Designing a minibinder for a CopG family regulator

The target was a CopG family transcriptional regulator from Bacillaceae.

Target sequence: MKIKQPNRKVRSDKKTRVNPSVDHDTHEKLKKLAVSCEMTKTMLAAEIIEMALNNESVINWFQSKYNTNDNYRVIPVKIQGRIMY

Starting binder sequence: GDDDDDDDDDDADDDDNGDDRRLKITGATLVAGALIFPRFAIKDMTKQQLGGDVDDAEADEIVDVLEQAIKEAPGGDLAIAWKAFVAYLRSR

Predicted complex (target, then binder):
Amino acid sequence: MKIKQPNRKVRSDKKTRVNPSVDHDTHEKLKKLAVSCEMTKTMLAAEIIEMALNNESVINWFQSKYNTNDNYRVIPVKIQGRIMY
Amino acid sequence: GDDDDDDDDDDADDDDNGDDRRLKITGATLVAGALIFPRFAIKDMTKQQLGGDVDDAEADEIVDVLEQAIKEAPGGDLAIAWKAFVAYLRSR
């Protein structure tokens, strides 16, 4: 049997931008810490977001504060060291 | 993440540069996280980032050092806190 390749569009990007607005004090902290770590503030922000969204305690903490509808609740589970939901 | 420029001053050190850079990034993220998230979440993030062999008591100790570094940083300078915390992580 031969495997046929489907006629698909080539994916041209793998990242999605997130453009939150932060206050001046938060922006200065992000900038100074990013410079100290030899990374851009955008790279550091992405690392913070990734670490938080892959942490069960953080996910559950946000939902304990803000979730009011059980149908939308995400349930994080740890599989092989990864957080899935 | 782009590669860092090193000063060209070292004498054939054979360190894994990737491991040290990862430690620096982890330290920065935990310093920033400690300003945002409650202690129990930072403790769990610490265990997650430093590996599965870090138990609850070790995580408590690490978070204590993290919080102390932030408190003692002159003028609340997070870069100073970060340097102190990374130095601690290296020495563990």

Nothing here was measured in a lab: the structures and the effects on binding all came from a structure prediction model.

The first design made the mutation A84E in the binder's fourth helix, and predicted affinity fell. A small side chain had become a longer, acidic one, but the model could not place either binder on the target with confidence, so no contact explained the drop.

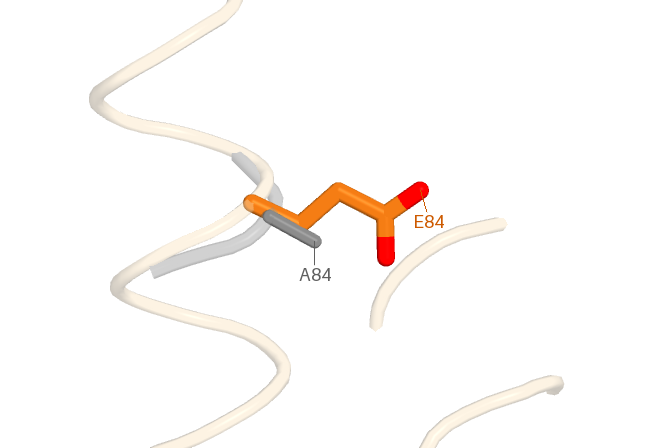
A84E, with the old side chain in gray and the new one in orange; target residues, blue in the close-ups, are too distant to appear here. In every panel, a dashed line is a polar contact in that particular model; a bond that most other predictions lack is treated as absent in the text.

A41V, in the second helix, was also predicted to bind more weakly than the starting design. Valine added branched, nonpolar bulk, though without a reliable pose it was unclear what that bulk faced.

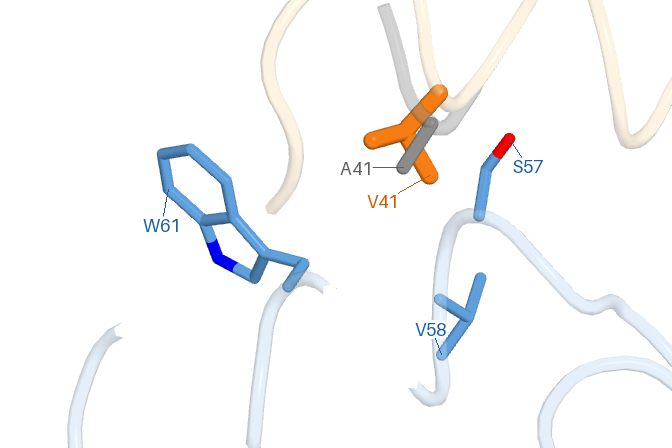
A41V beside target residues S57, V58 and W61.

The pair D44P and L78N was disfavored by the calculation. Proline can disrupt a helix, here the second, and asparagine made a greasy position in the fourth polar. Either might have hurt, but the binder's placement remained too uncertain to tell.

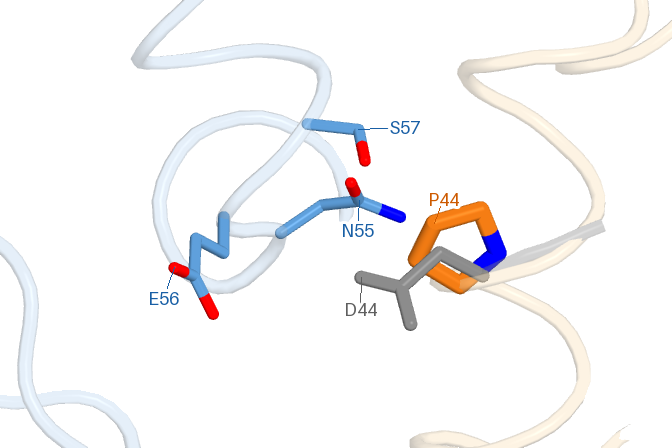
D44P near target residues N55, E56 and S57.

With R21L in the first helix and D44G in the second, computed binding went down. Both removed a charge, and glycine tends to loosen a helix. Again there were no trustworthy contacts to consult.

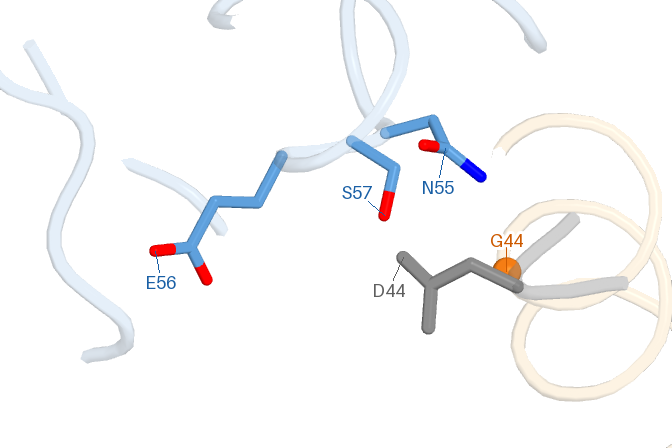
D44G with the target's N55, E56 and S57.

F40M made the binder less likely to bind, by the model. It traded an aromatic ring in the second helix for a flexible side chain, and the complex stayed unresolved.

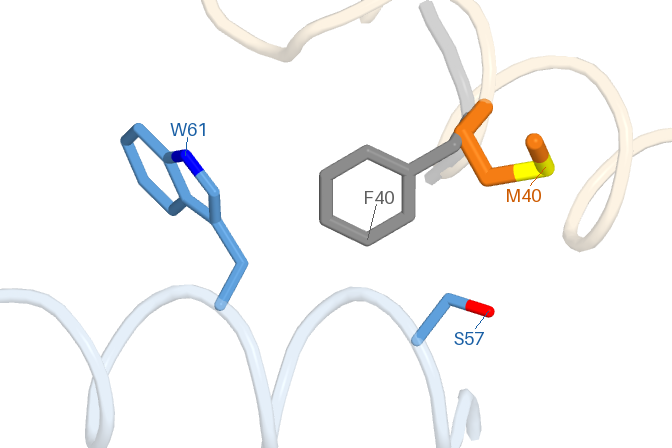
F40M next to target residues S57 and W61.

Q48V, further along that helix, lowered predicted affinity. A polar amide gave way to a short hydrophobic group, with no dependable interface to show why that mattered. The starting design remained the running best.

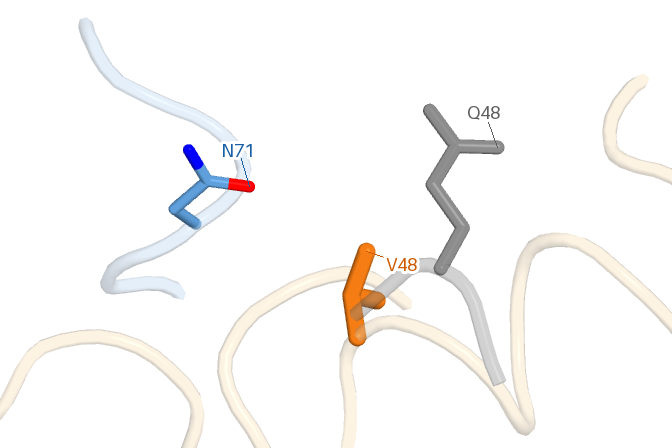
Q48V and target residue N71, with the old binder superimposed on the new pose.

The next design combined D14A and W82R, and predicted affinity rose sharply. The model now settled on a pose. In the binder's fourth helix, R82 lay against the target's S36 and hydrogen-bonded to both its side chain and its backbone, a role that suits arginine's long reach and multiple donors. A14, in the first helix, made no consistent contact with the target. The contacts pointed toward R82, but removing the aspartate could have helped indirectly, so neither mutation could take sole credit. Both were carried forward in the new running best.

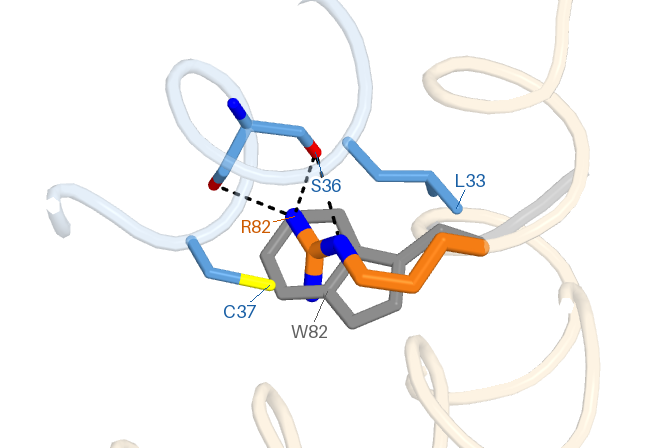
W82R with target residues L33, S36 and C37.

Adding K83Y, next door in the fourth helix, sent computed binding down. The lysine had only grazed the target's S36, and the tyrosine found no lasting partner. So faint a contact did little to explain the loss.

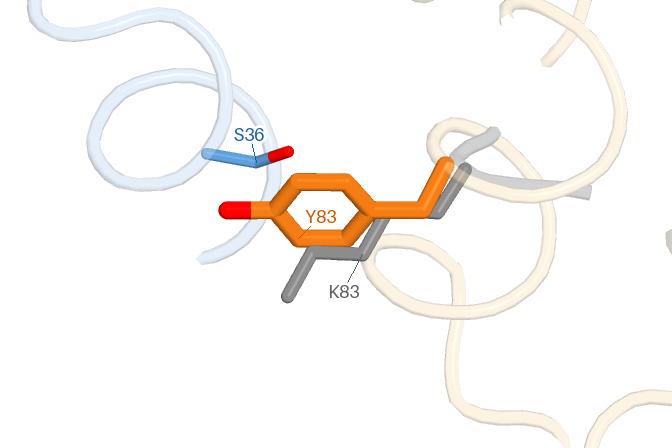
K83Y near the target's S36.

A design with T29I and Q49L was predicted to bind more weakly. In the first helix, isoleucine rested against the target's E47, I48 and M51, as threonine had. In the second, leucine kept glutamine's contact with target M51. Elsewhere, the binder's F37 lost touch with target A52. The extra hydrophobicity thus gained no new partners, and the larger isoleucine may have crowded the interface, although Q49L could also have been responsible.

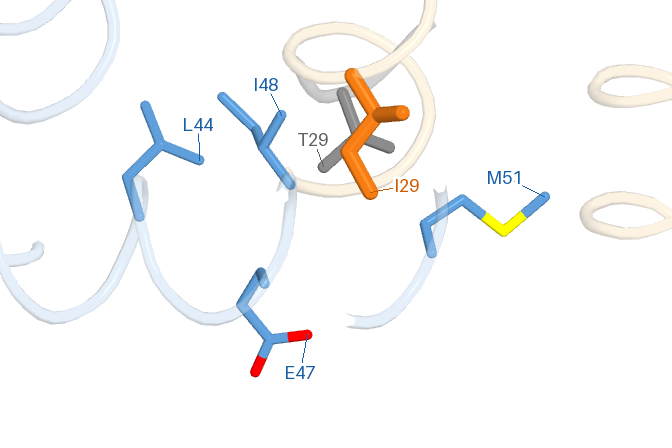
T29I among target residues L44, E47, I48 and M51.

D6E with K24A left predicted affinity about the same, and the running best stood. Loop position 6 gave up a glancing contact with the target's R17. In the first helix, K24 had leaned on target C37 and formed a salt bridge with target E38, whereas alanine only brushed C37. The salt bridge may have been worth little, as is common for ion pairs exposed to water, unless D6E offset its loss.

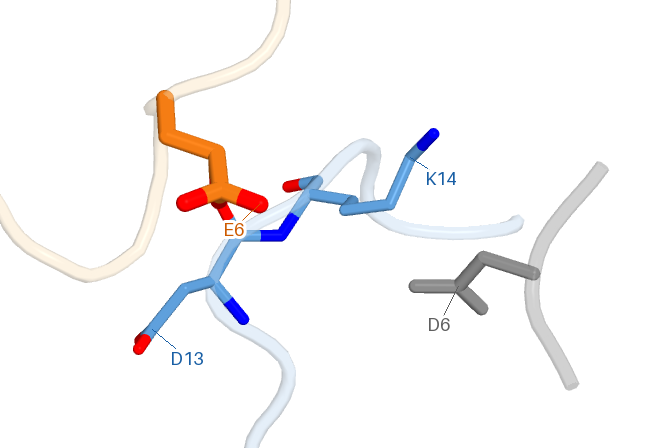
D6E and target residues D13 and K14, with the old binder overlaid on the new pose.

Together, A12Q, K24I, D44E and D77R were strongly disfavored by the calculation, and the model could no longer place the binder reliably. Loop residue A12 had no regular partner, but the others did. K24 had paired with the target's E38, D44 had hydrogen-bonded to its N55 and S57, and loop residue D77 had formed a salt bridge with its K32. Putting arginine opposite that lysine plausibly turned attraction into repulsion, and glutamate may have been too long for D44's hydrogen bonds. The effects could not be separated.

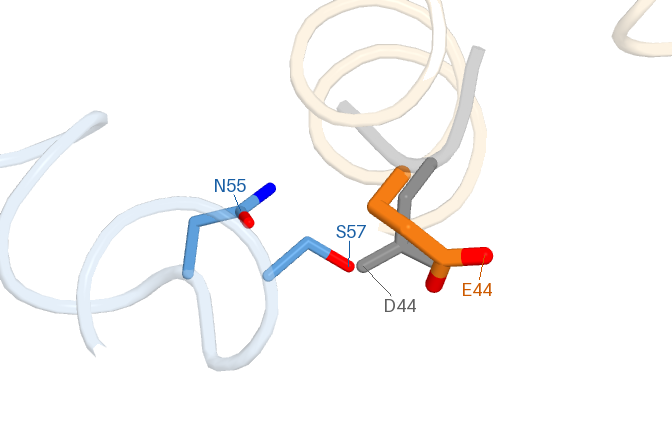
D44E alongside target residues N55 and S57.

Computed binding went down steeply with R21P and P38A, and the pose again became uncertain. R21 had only skimmed the target's C37, E38, M39 and M43, but a proline there could have distorted the binder's first helix. P38, in the loop after that helix, had sat against target W61. Proline rings often stack well on aromatics, so alanine may have cost both packing and loop rigidity.

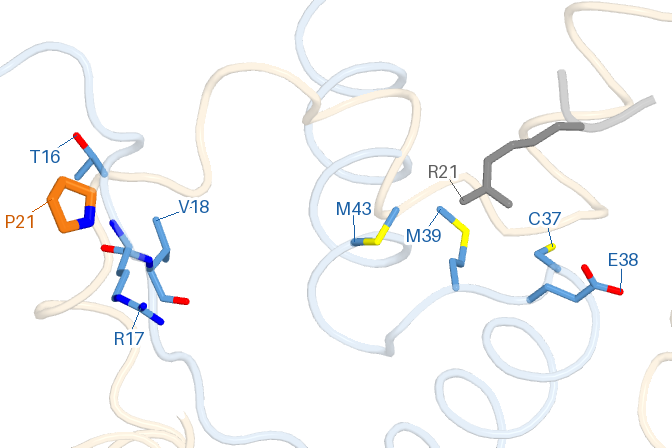
R21P overlaid on the earlier design's pose, near target residues including R17, C37, E38, M39 and M43.

The design carrying D6T, L30K, P38Y and R82I was far less likely to bind, by the model, and had no well-defined pose. D6 and first-helix residue L30 had made only light contact with the target's R17 and M51, respectively. Tyrosine put a much larger ring where P38 had met target W61, and isoleucine could not supply the side-chain hydrogen bonds that R82 had made to target S36. These were reasonable suspects, as was the new charge at position 30, but none was tested alone.

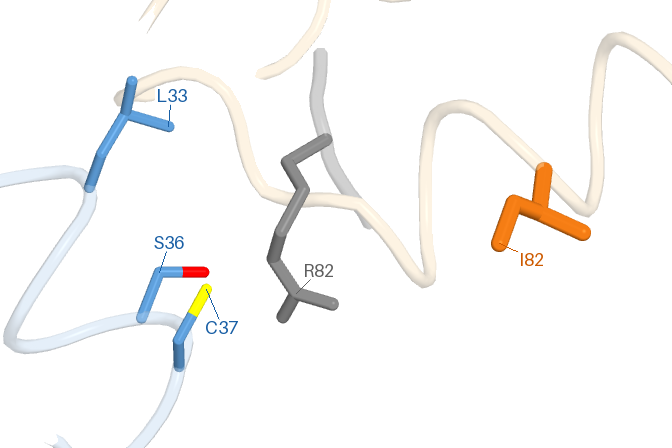
R82I superimposed on the earlier design's pose, with target residues L33, S36 and C37.

Predicted affinity fell when D6N, D8E, I36A and Q48V were made together. Neither new loop residue, N6 or E8, held a contact with the target, and position 36 in the first helix grazed target W61 both before and after. The clearest change was at Q48, which had hydrogen-bonded to the backbone of target N54 and to N55 while resting against the latter. Valine, with no polar group to offer, only just reached N55. Losing those bonds was a likely cause, though not an isolated one.

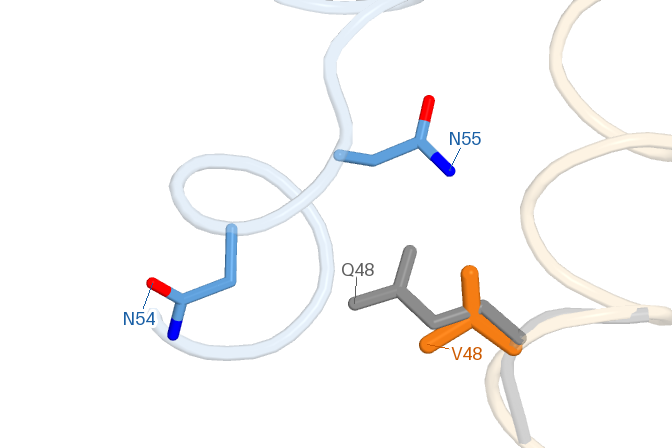
Q48V beside the target's N54 and N55.

T29A, on its own, was predicted to bind more tightly. Threonine had touched the target's E47, I48 and M51, while alanine kept only M51. Meanwhile, the binder's R82 gained packing against target L33. A smaller side chain on the first helix may have let the binder seat itself better, which would also fit the earlier decline in the design containing T29I. Giving up contacts at one position need not weaken the interface as a whole. T29A joined D14A and W82R in the running best.

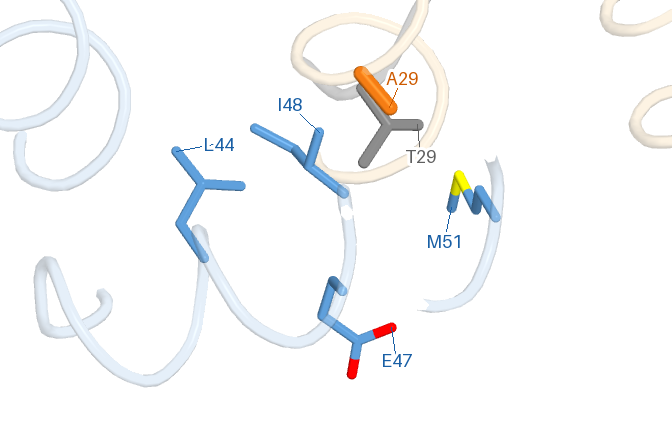
T29A facing target residues L44, E47, I48 and M51.

Against this running best, R21E was disfavored by the calculation. The arginine had lightly touched the target's M39 and M43, while the glutamate ended up close to target E38. Repulsion between the two acids was the natural inference, suggesting that charge mattered even at a position with little direct contact.

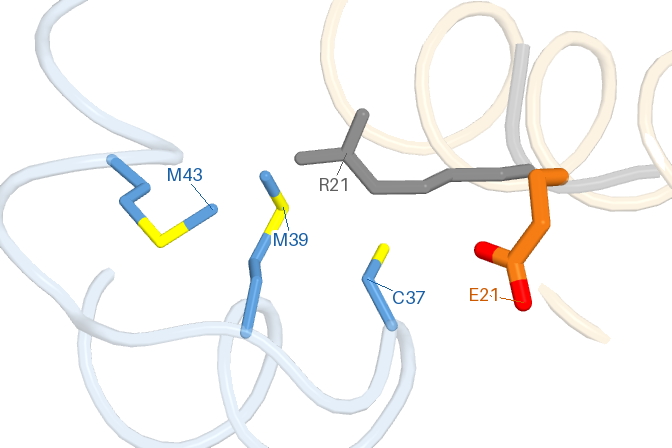
R21E with target residues C37, M39 and M43.

D44Q and L78R together produced a large fall in predicted affinity, and the model lost confidence in the complex. D44 had been hydrogen-bonded to the target's N55 and S57, and the longer, neutral glutamine may not have reproduced that geometry. L78, in the fourth helix, had nestled against target K29 and L33, where arginine would bring positive charge next to a lysine and a hydrophobic side chain. Either mutation could have done the damage.

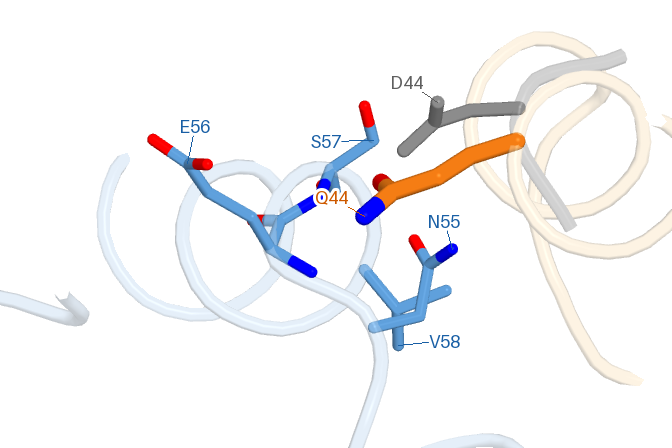
D44Q overlaid on the earlier design's pose, with target residues N55, E56, S57 and V58.

With D7A, F40E, A41V and R82H, computed binding went up. Loop position 7 had no stable target contact in either form. In the second helix, F40E gave up packing against the target's S57 and W61, while neighboring V41 reached target V58 and W61 as well as the S57 that alanine had touched. H82 kept arginine's contacts with target L33, S36 and C37 and a hydrogen bond to S36, but not the one to its backbone. Elsewhere, the binder's I36 settled against target W61, while its F37 and M45 lost contact with target A52 and N55, respectively.

Valine may have taken over the phenylalanine's packing role. Yet A41V alone had lowered predicted affinity in the starting design, so any benefit presumably depended on the surrounding sequence. The gain belonged to the four mutations as a set, and all were kept.

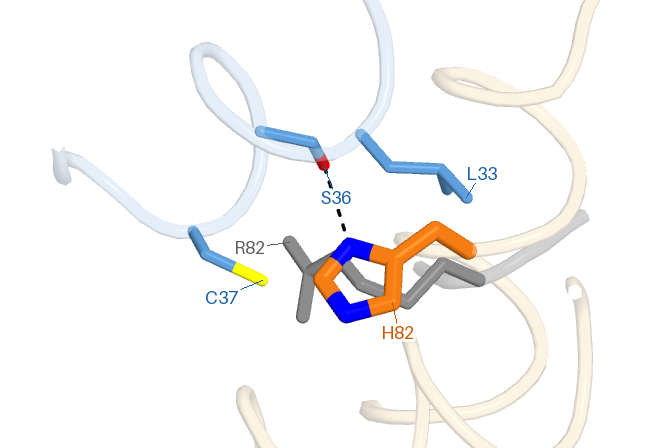
R82H beside target residues L33, S36 and C37.

That design was the best overall. It carried D7A, D14A, T29A, F40E, A41V and W82H relative to the start, had a confidently modelled interface, and was predicted to bind far more tightly than the starting binder.

Final binder sequence: GDDDDDADDDDADADDNGDDRRLKITGAALVAGALIFPREVIKDMTKQQLGGDVDDAEADEIVDVLEQAIKEAPGGDLAIAHKAFVAYLRSR

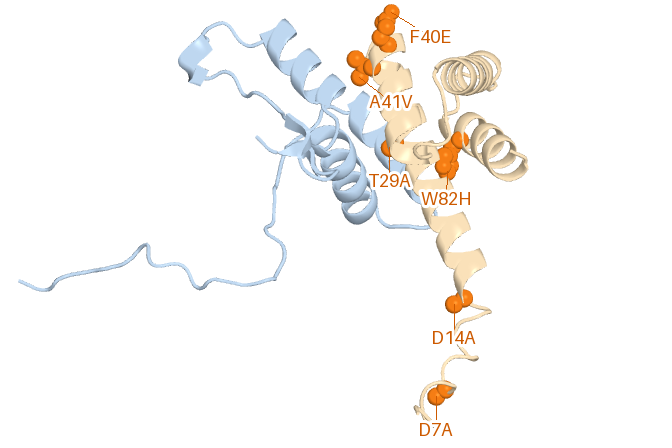
The final complex, with the target in pale blue, the binder in pale orange and the side chains that differ from the start as orange spheres.

For this target, the predictions favored a largely nonpolar binding face with polar contacts at either end. From the binder's first helix, I25 met the target's M39 and E47, A28 its L33 and L44, V31 its L33, and L35 its K29. Position 29, opposite target M51, did best with a small side chain, the only gain traced to a single mutation. The binder's hydrophobic I36, F37, P38, V41 and M45 together covered the target patch formed by V58, W61 and F62.

At one end, the favored designs kept a short acid at binder position 44 and an amide at 48, hydrogen-bonding to the target's N54, N55 and S57. At the other, they had an acid at 77 opposite target K32, leucine at 78 against target K29 and L33, and arginine or histidine at 82 to hydrogen-bond with target S36. These preferences were inferred from designs with several mutations, so each was less certain individually. The salt bridge from binder K24 to target E38 looked more dispensable.

The calculation disfavored an acid at binder position 21, near the target's E38. With less certainty, it also argued against positive charge at binder positions 77 and 78, extra bulk at 29, proline or glycine substitutions in the contacting helices, replacing P38, and side chains unable to hydrogen-bond at 48 and 82.